# Side-chain replacements in a minibinder against RsfS

The target is ribosomal silencing factor RsfS from Bacillota.

Target sequence: MPITMKAAKAEQPKELKSYEIACKAADDKKAWDIVTLDMSDSSLMADYFVICSARNNRQSQSIADNIEEQMEKNGYDVRHVEGYREGKWILIDAGEVIAHVFVEQDRQYYDLENLWCDAPRIAYEGE

Starting binder sequence: MEEIRKKKKQVIDILKNAEKRGIPKLAREILIQAYENFFKKNIESFTEEEKEEFREALEEFKKSR

All structures here, and all gains, losses and ties, are computed rather than measured.

## Design 1: L26H, A27W and N37V

Following L26H, A27W and N37V, predicted binding drops sharply. In the parent sequence, these helix 2 residues all touch the target: Leu26 and Ala27 meet its Glu82 and Leu91, and Asn37 hydrogen-bonds to its Leu115 backbone. The altered binder cannot be placed reliably, so no single replacement can be blamed.

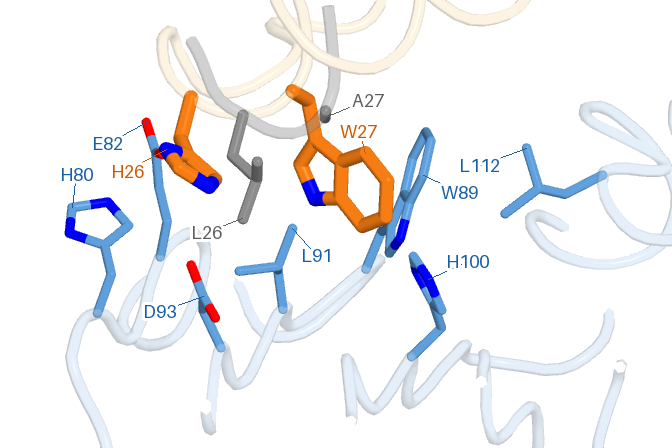
L26H and A27W near target Glu82, Trp89 and Leu91, with old side chains gray, new ones orange and target residues blue. These views use one predicted model apiece and draw its polar contacts as dashes; the text follows the consensus of the predictions, so the two can differ.

## Design 2: I23V and F38V

With I23V and F38V in place, the binder is predicted to underperform the parent sequence. In the loop, Val23 hardly reaches target Tyr110, where isoleucine rests, while Val38 still meets target Leu115. Binder Lys7 and Gln10 also lose their contacts, suggesting that the smaller side chains let helix 1 shift.

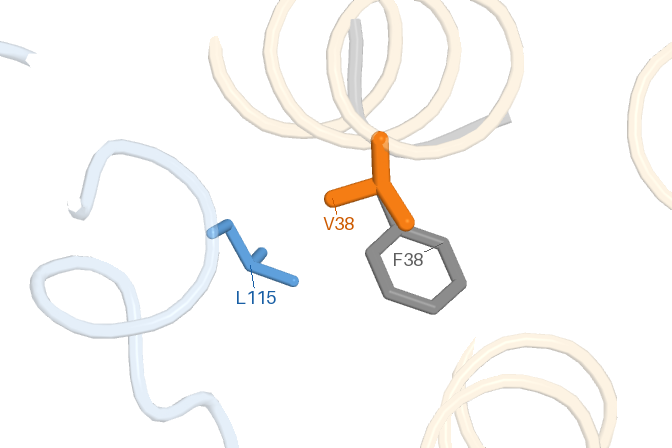
F38V beside target Leu115.

## Design 3: A27W

Owing to A27W, the modelled complex weakens. Like alanine, the tryptophan lies against target Trp89 and Leu91, but its backbone hydrogen bond to target Glu82 is gone. The bulky ring probably prevents a close approach.

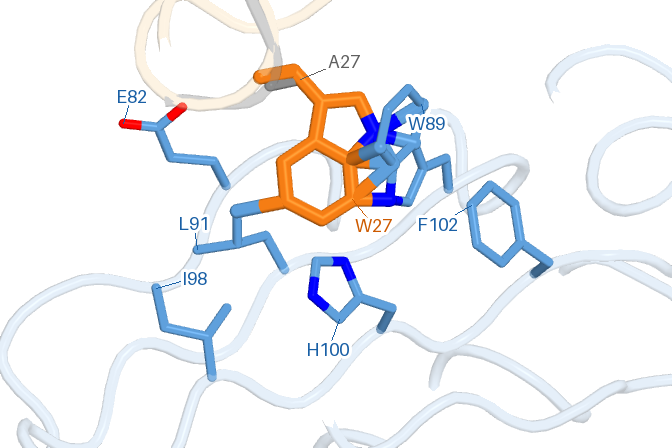
A27W near target Glu82, Trp89 and Leu91.

## Design 4: L26H and A34Y

After L26H and A34Y, computed binding is reduced. His26 adds a hydrogen bond to target Glu82 but gives up leucine's contacts with target Met45 and Leu91. Tyr34 adds one to the target's Leu115 backbone, while binder Lys7 loses its salt bridge. The new polar contacts apparently fail to cover the losses.

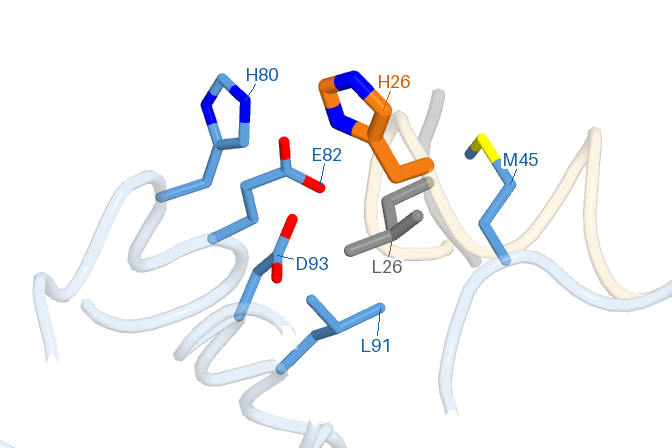
L26H among target Met45, His80, Glu82 and Leu91.

## Design 5: L26Y and I30L

Carrying L26Y and I30L, the binder is expected to trail the parent sequence. Tyr26 extends to target Asp93 and Ile98, but Leu30 lacks isoleucine's contacts with target Ile98 and His100. Binder Glu29 and Asn37 also disengage, so helix 2 may sit less well overall.

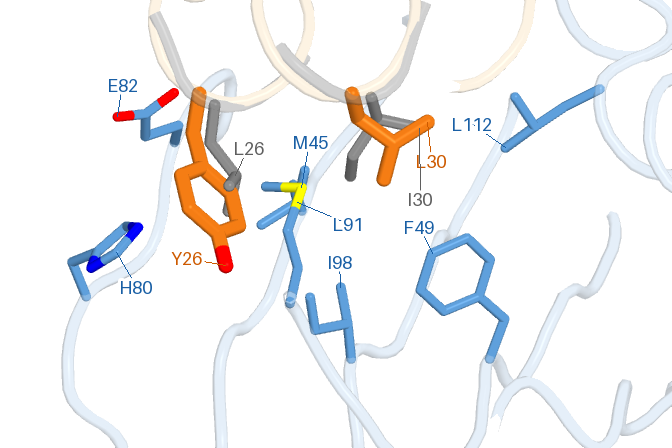
L26Y and I30L near target Met45, Phe49, Leu91 and Ile98.

## Design 6: L31V and K41R

L31V and K41R weaken the predicted complex. Arg41 preserves lysine's salt bridge to target Asp118. The shorter Val31 still touches target Trp89 but misses Tyr110, and binder Ile30 pulls away from target Ile98 and Leu112. Looser hydrophobic packing is a plausible cause, though neither replacement is tested alone.

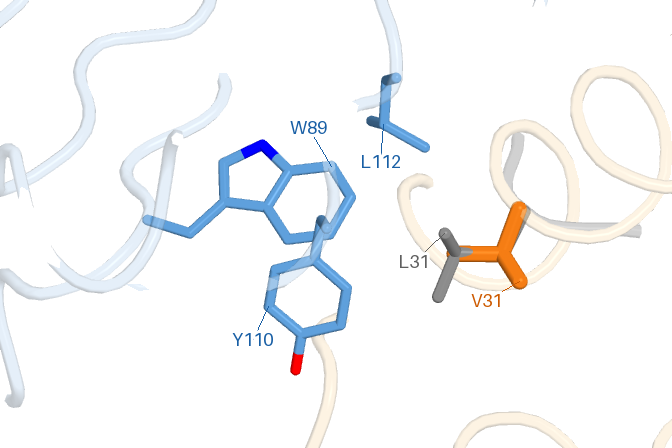
L31V beside target Trp89, Tyr110 and Leu112.

## Design 7: P24S, I30V and Q33E

Following P24S, I30V and Q33E, predicted binding is enhanced. Ser24 touches target Glu82, as proline does. Val30 stays in the target's hydrophobic patch, trading Ile98 and Trp116 for Trp89. Glu33 keeps glutamine's hydrogen bond to target Ser43 and adds one to the Leu44 backbone, a natural partner for a carboxylate. Credit cannot be divided, and all three enter the parent sequence.

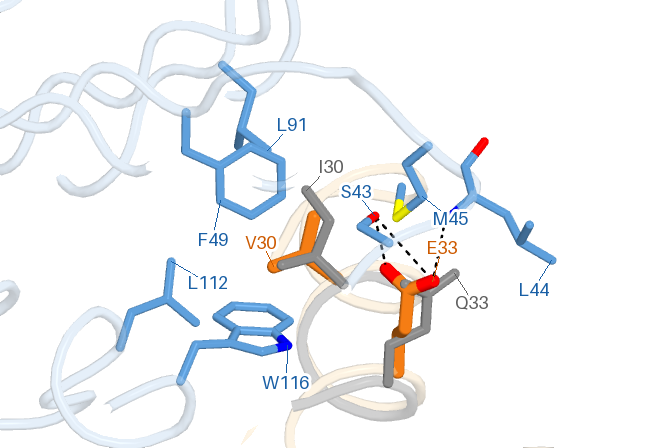
I30V and Q33E near target Ser43, Leu44, Met45 and Phe49.

## Design 8: K25P and Y35F

With K25P and Y35F in place, the binder is predicted to outbind the parent sequence. Pro25 lacks an amide hydrogen and loses lysine's backbone bond to target Glu82, but binder Ser24 now bonds to that glutamate. Phe35 retains tyrosine's contact with target Leu115. Proline may steady the start of helix 2, and phenylalanine may better suit its nonpolar neighbor. Both carry forward.

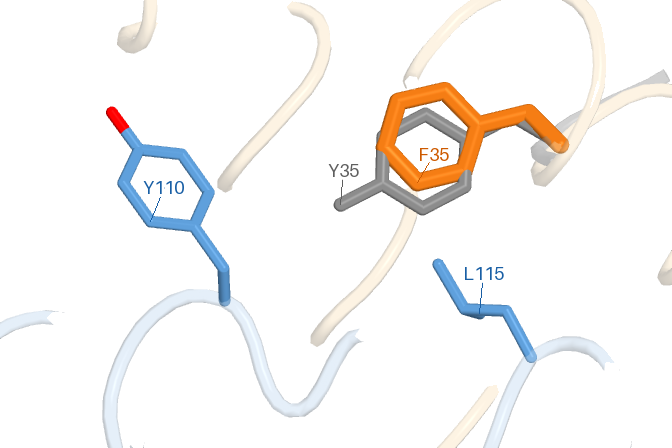
Y35F beside target Tyr110 and Leu115.

## Design 9: V11I

V11I leaves the modelled complex about as strong as before. On helix 1, isoleucine rests against target Leu115, which valine only grazes. The added contact brings no evident benefit, and Val11 stays.

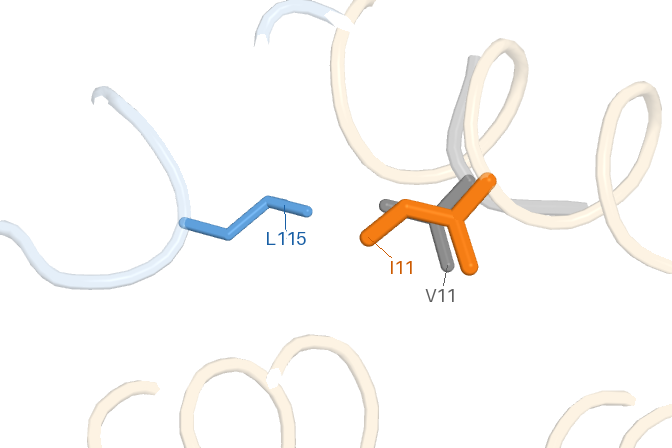
V11I next to target Leu115.

## Design 10: L26V and L31Y

After L26V and L31Y, computed binding is greatly reduced. Val26 keeps leucine's partners, and Tyr31 reaches beyond target Trp89 and Tyr110 to Leu112 and Leu115. However, binder Ala27 loses target Leu91, and binder Val30 loses the contact with target Trp116 that it has in the current parent sequence. The larger tyrosine may wedge helix 2 outward.

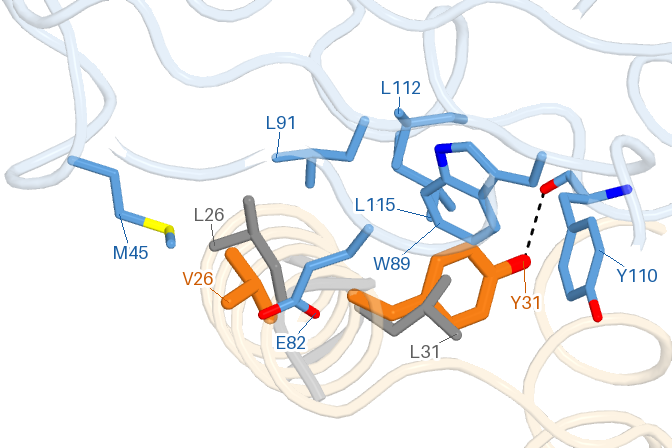
L26V and L31Y among target Glu82, Trp89, Leu91 and Tyr110.

## Design 11: Q10E and P25E

With Q10E and P25E, the binder is expected to roughly match the parent sequence. Glu10 loses glutamine's hydrogen bond to the target's Tyr109 backbone. Glu25 restores a backbone bond to target Glu82, while binder Ser24 loses its own bond there. The effects may be small or may cancel, and neither replacement is kept.

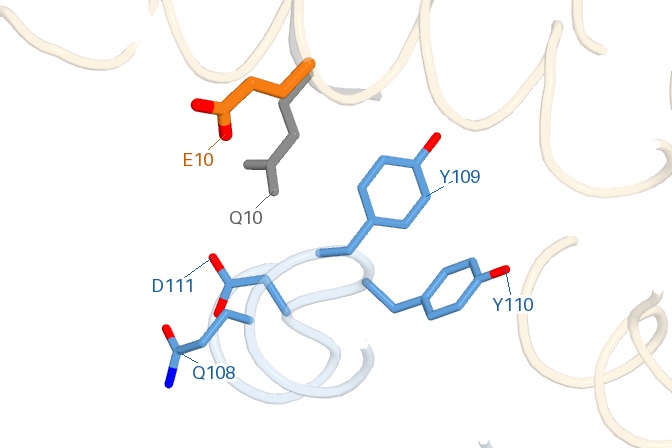
Q10E near target Gln108, Tyr109 and Asp111.

## Design 12: S24R, A27L and E33D

Owing to S24R, A27L and E33D, the predicted complex weakens markedly. Arg24 lacks serine's hydrogen bond to target Glu82, and Leu27 adds bulk without new partners. Asp33 still bonds to target Ser43 but, being shorter than glutamate, misses Met45 and the Leu44 backbone. Any of these could contribute.

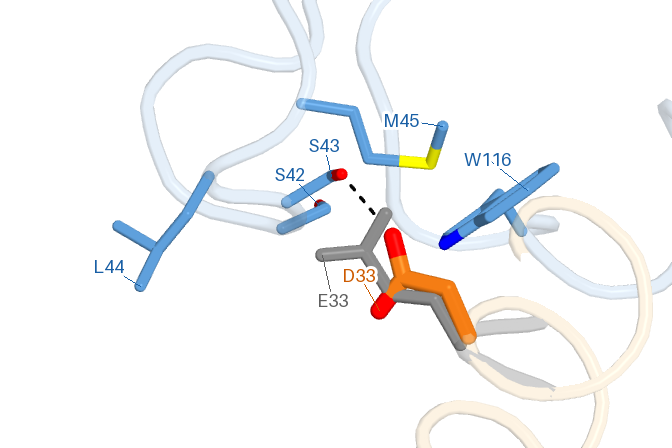
E33D beside target Ser43, Leu44, Met45 and Trp116.

## Design 13: D13E and L26Y

Following D13E and L26Y, modelled binding falls. On helix 1, Glu13 keeps aspartate's hydrogen bond to target Tyr109 and adds packing there. Tyr26 gains a bond to target Asp93, but binder Ala27 and Val30 lose target Leu91 and Trp116, respectively. As in design 5, the ring may gain contacts at its neighbors' expense.

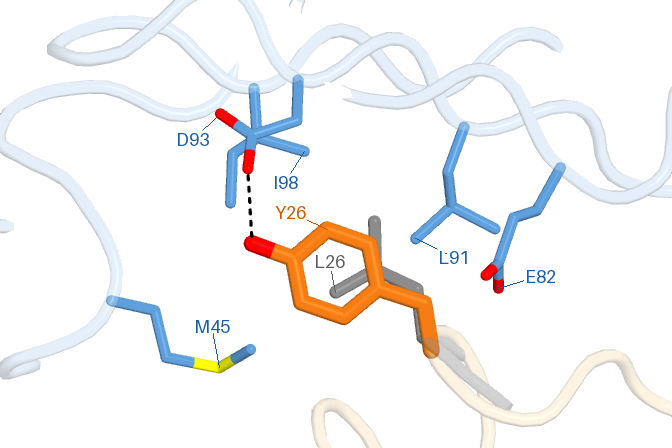
L26Y among target Met45, Glu82, Leu91, Asp93 and Ile98.

## Design 14: A27F

With A27F in place, the binder is predicted to fall far behind the parent sequence. Phenylalanine adds contacts with target Glu82 and Gly83, but binder Ser24 loses its hydrogen bond and binder Arg21 its salt bridge to target Asp106. Together with A27W, this suggests there is little room beside target Trp89 and Leu91.

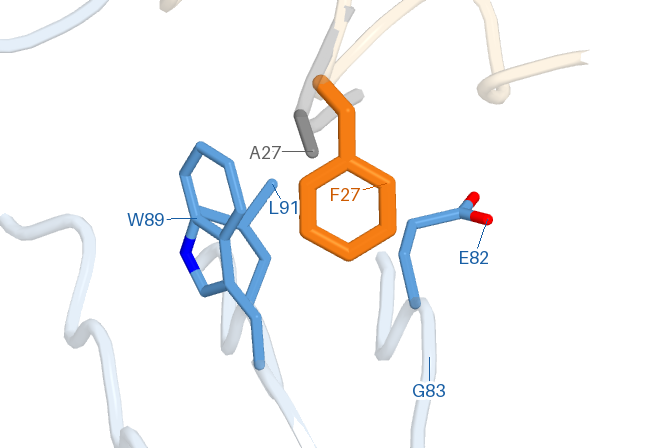
A27F near target Glu82, Gly83, Trp89 and Leu91.

## Design 15: K7L and K41I

K7L and K41I strengthen the computed complex. The lysines' salt bridges to target Asp111 and Asp118 disappear, yet Leu7 still lies against target Asn114 and Leu115, and Ile41 touches Asp118. Salt bridges exposed to water often contribute little, so nonpolar packing may be worth more here. Both replacements join the parent sequence.

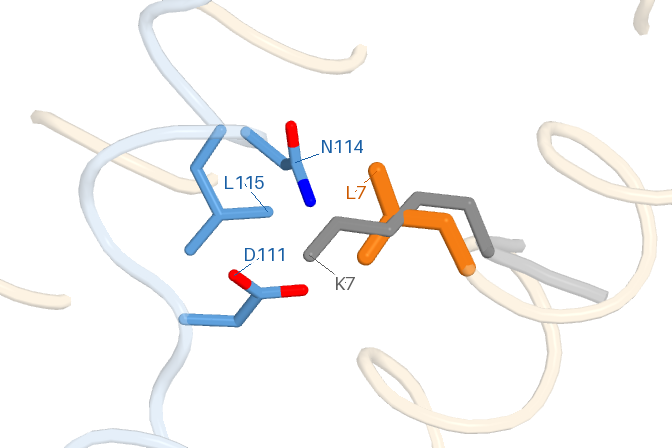
K7L beside target Asp111, Asn114 and Leu115.

## Design 16: L26R

After L26R, predicted binding is reduced. Arginine keeps leucine's contacts with target Glu82 and Leu91 and forms a salt bridge with Asp93, while binder Ala27 loses its contact with Leu91. Partly burying a charge and disturbing a neighbor may cost more than the bridge returns.

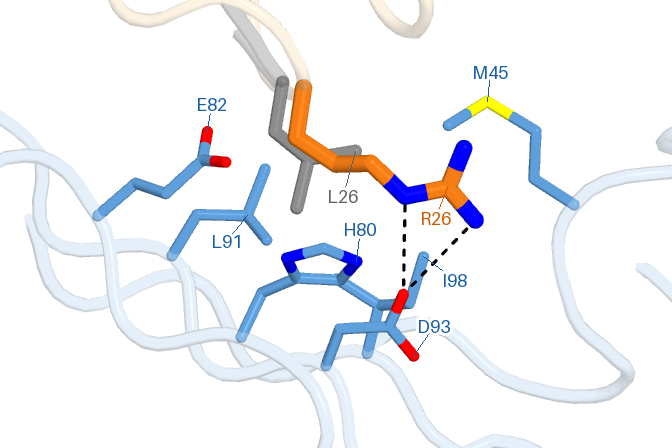
L26R near target Glu82, Leu91 and Asp93.

## Design 17: L7F

Carrying L7F, the binder is expected to outbind the parent sequence. The ring retains leucine's contacts with target Asn114 and Leu115 and also reaches Asp111. Binder Gln10 and Asp13 gain hydrogen bonds to target Gln108 and Tyr109, and binder Ile23 meets target Trp89. The broader side chain seems to seat helix 1 better, and it is kept.

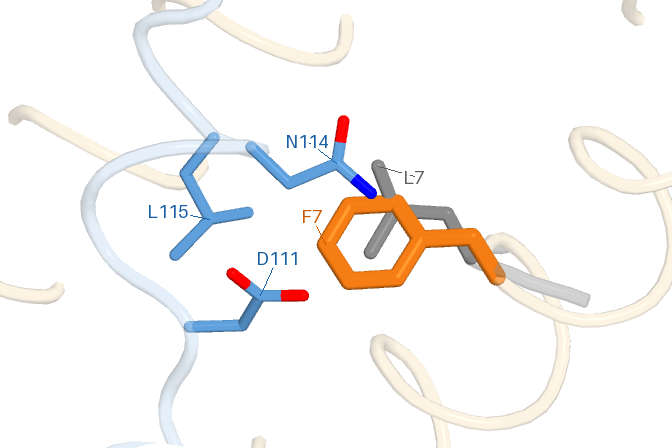
L7F beside target Asp111, Asn114 and Leu115.

## Design 18: A34N and N37W

Owing to A34N and N37W, the modelled complex weakens greatly. Polar Asn34 loses alanine's contact with target Leu115. Trp37 touches target Ser42 and Trp116 but forfeits asparagine's hydrogen bonds to the target's Leu115 backbone and Asp118. The new helix 1 hydrogen bonds also vanish, suggesting a wider disturbance.

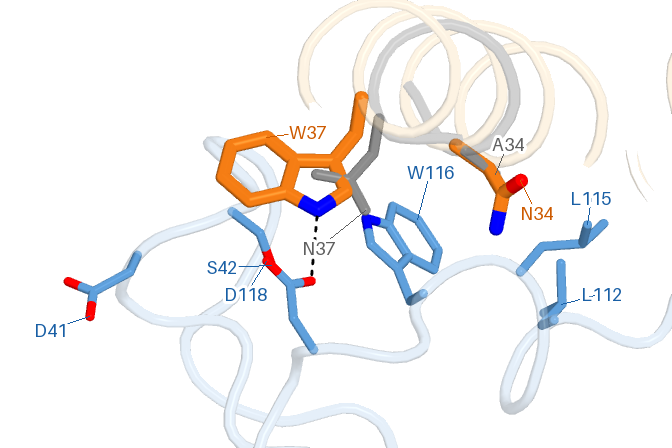
A34N and N37W near target Ser42, Leu115, Trp116 and Asp118.

## The final sequence and what the predictions favor

Design 17 is the best overall and is predicted to bind far better than the start, with a confidently modelled interface. It carries K7F, P24S, K25P, I30V, Q33E, Y35F and K41I.

Final binder sequence: MEEIRKFKKQVIDILKNAEKRGISPLAREVLIEAFENFFKINIESFTEEEKEEFREALEEFKKSR

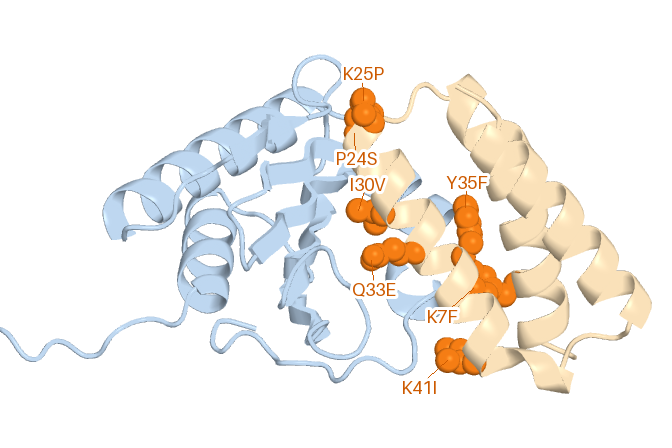
The final complex, with the target pale blue, the binder pale orange and side chains that differ from the start as orange spheres.

The predictions favor a closely fitting hydrophobic face on helix 2. Binder Leu26, Ala27, Val30, Leu31 and Ala34 cover a target surface that includes Met45, Phe49, Trp89, Leu91 and Trp116. Binder Phe7, Phe35 and Phe38 gather around target Leu115, while Ile14 and Ile23 of the binder meet target Tyr110. Only phenylalanine at position 7 shows a gain in isolation.

Around this core, the favored polar side chains are those with the right reach: binder Ser24 to target Glu82, Glu33 to target Ser43 and Leu44, Asn37 to target Leu115 and Asp118, and Arg21 to target Asp106.

The predictions argue most directly against aromatic bulk at position 27 and arginine at 26. Combined replacements also caution against other substitutes for Leu26, resizing Leu31, shortening Glu33, or changing Ala34 and Asn37 together. On this target, an added contact tends not to pay when neighboring residues lose theirs.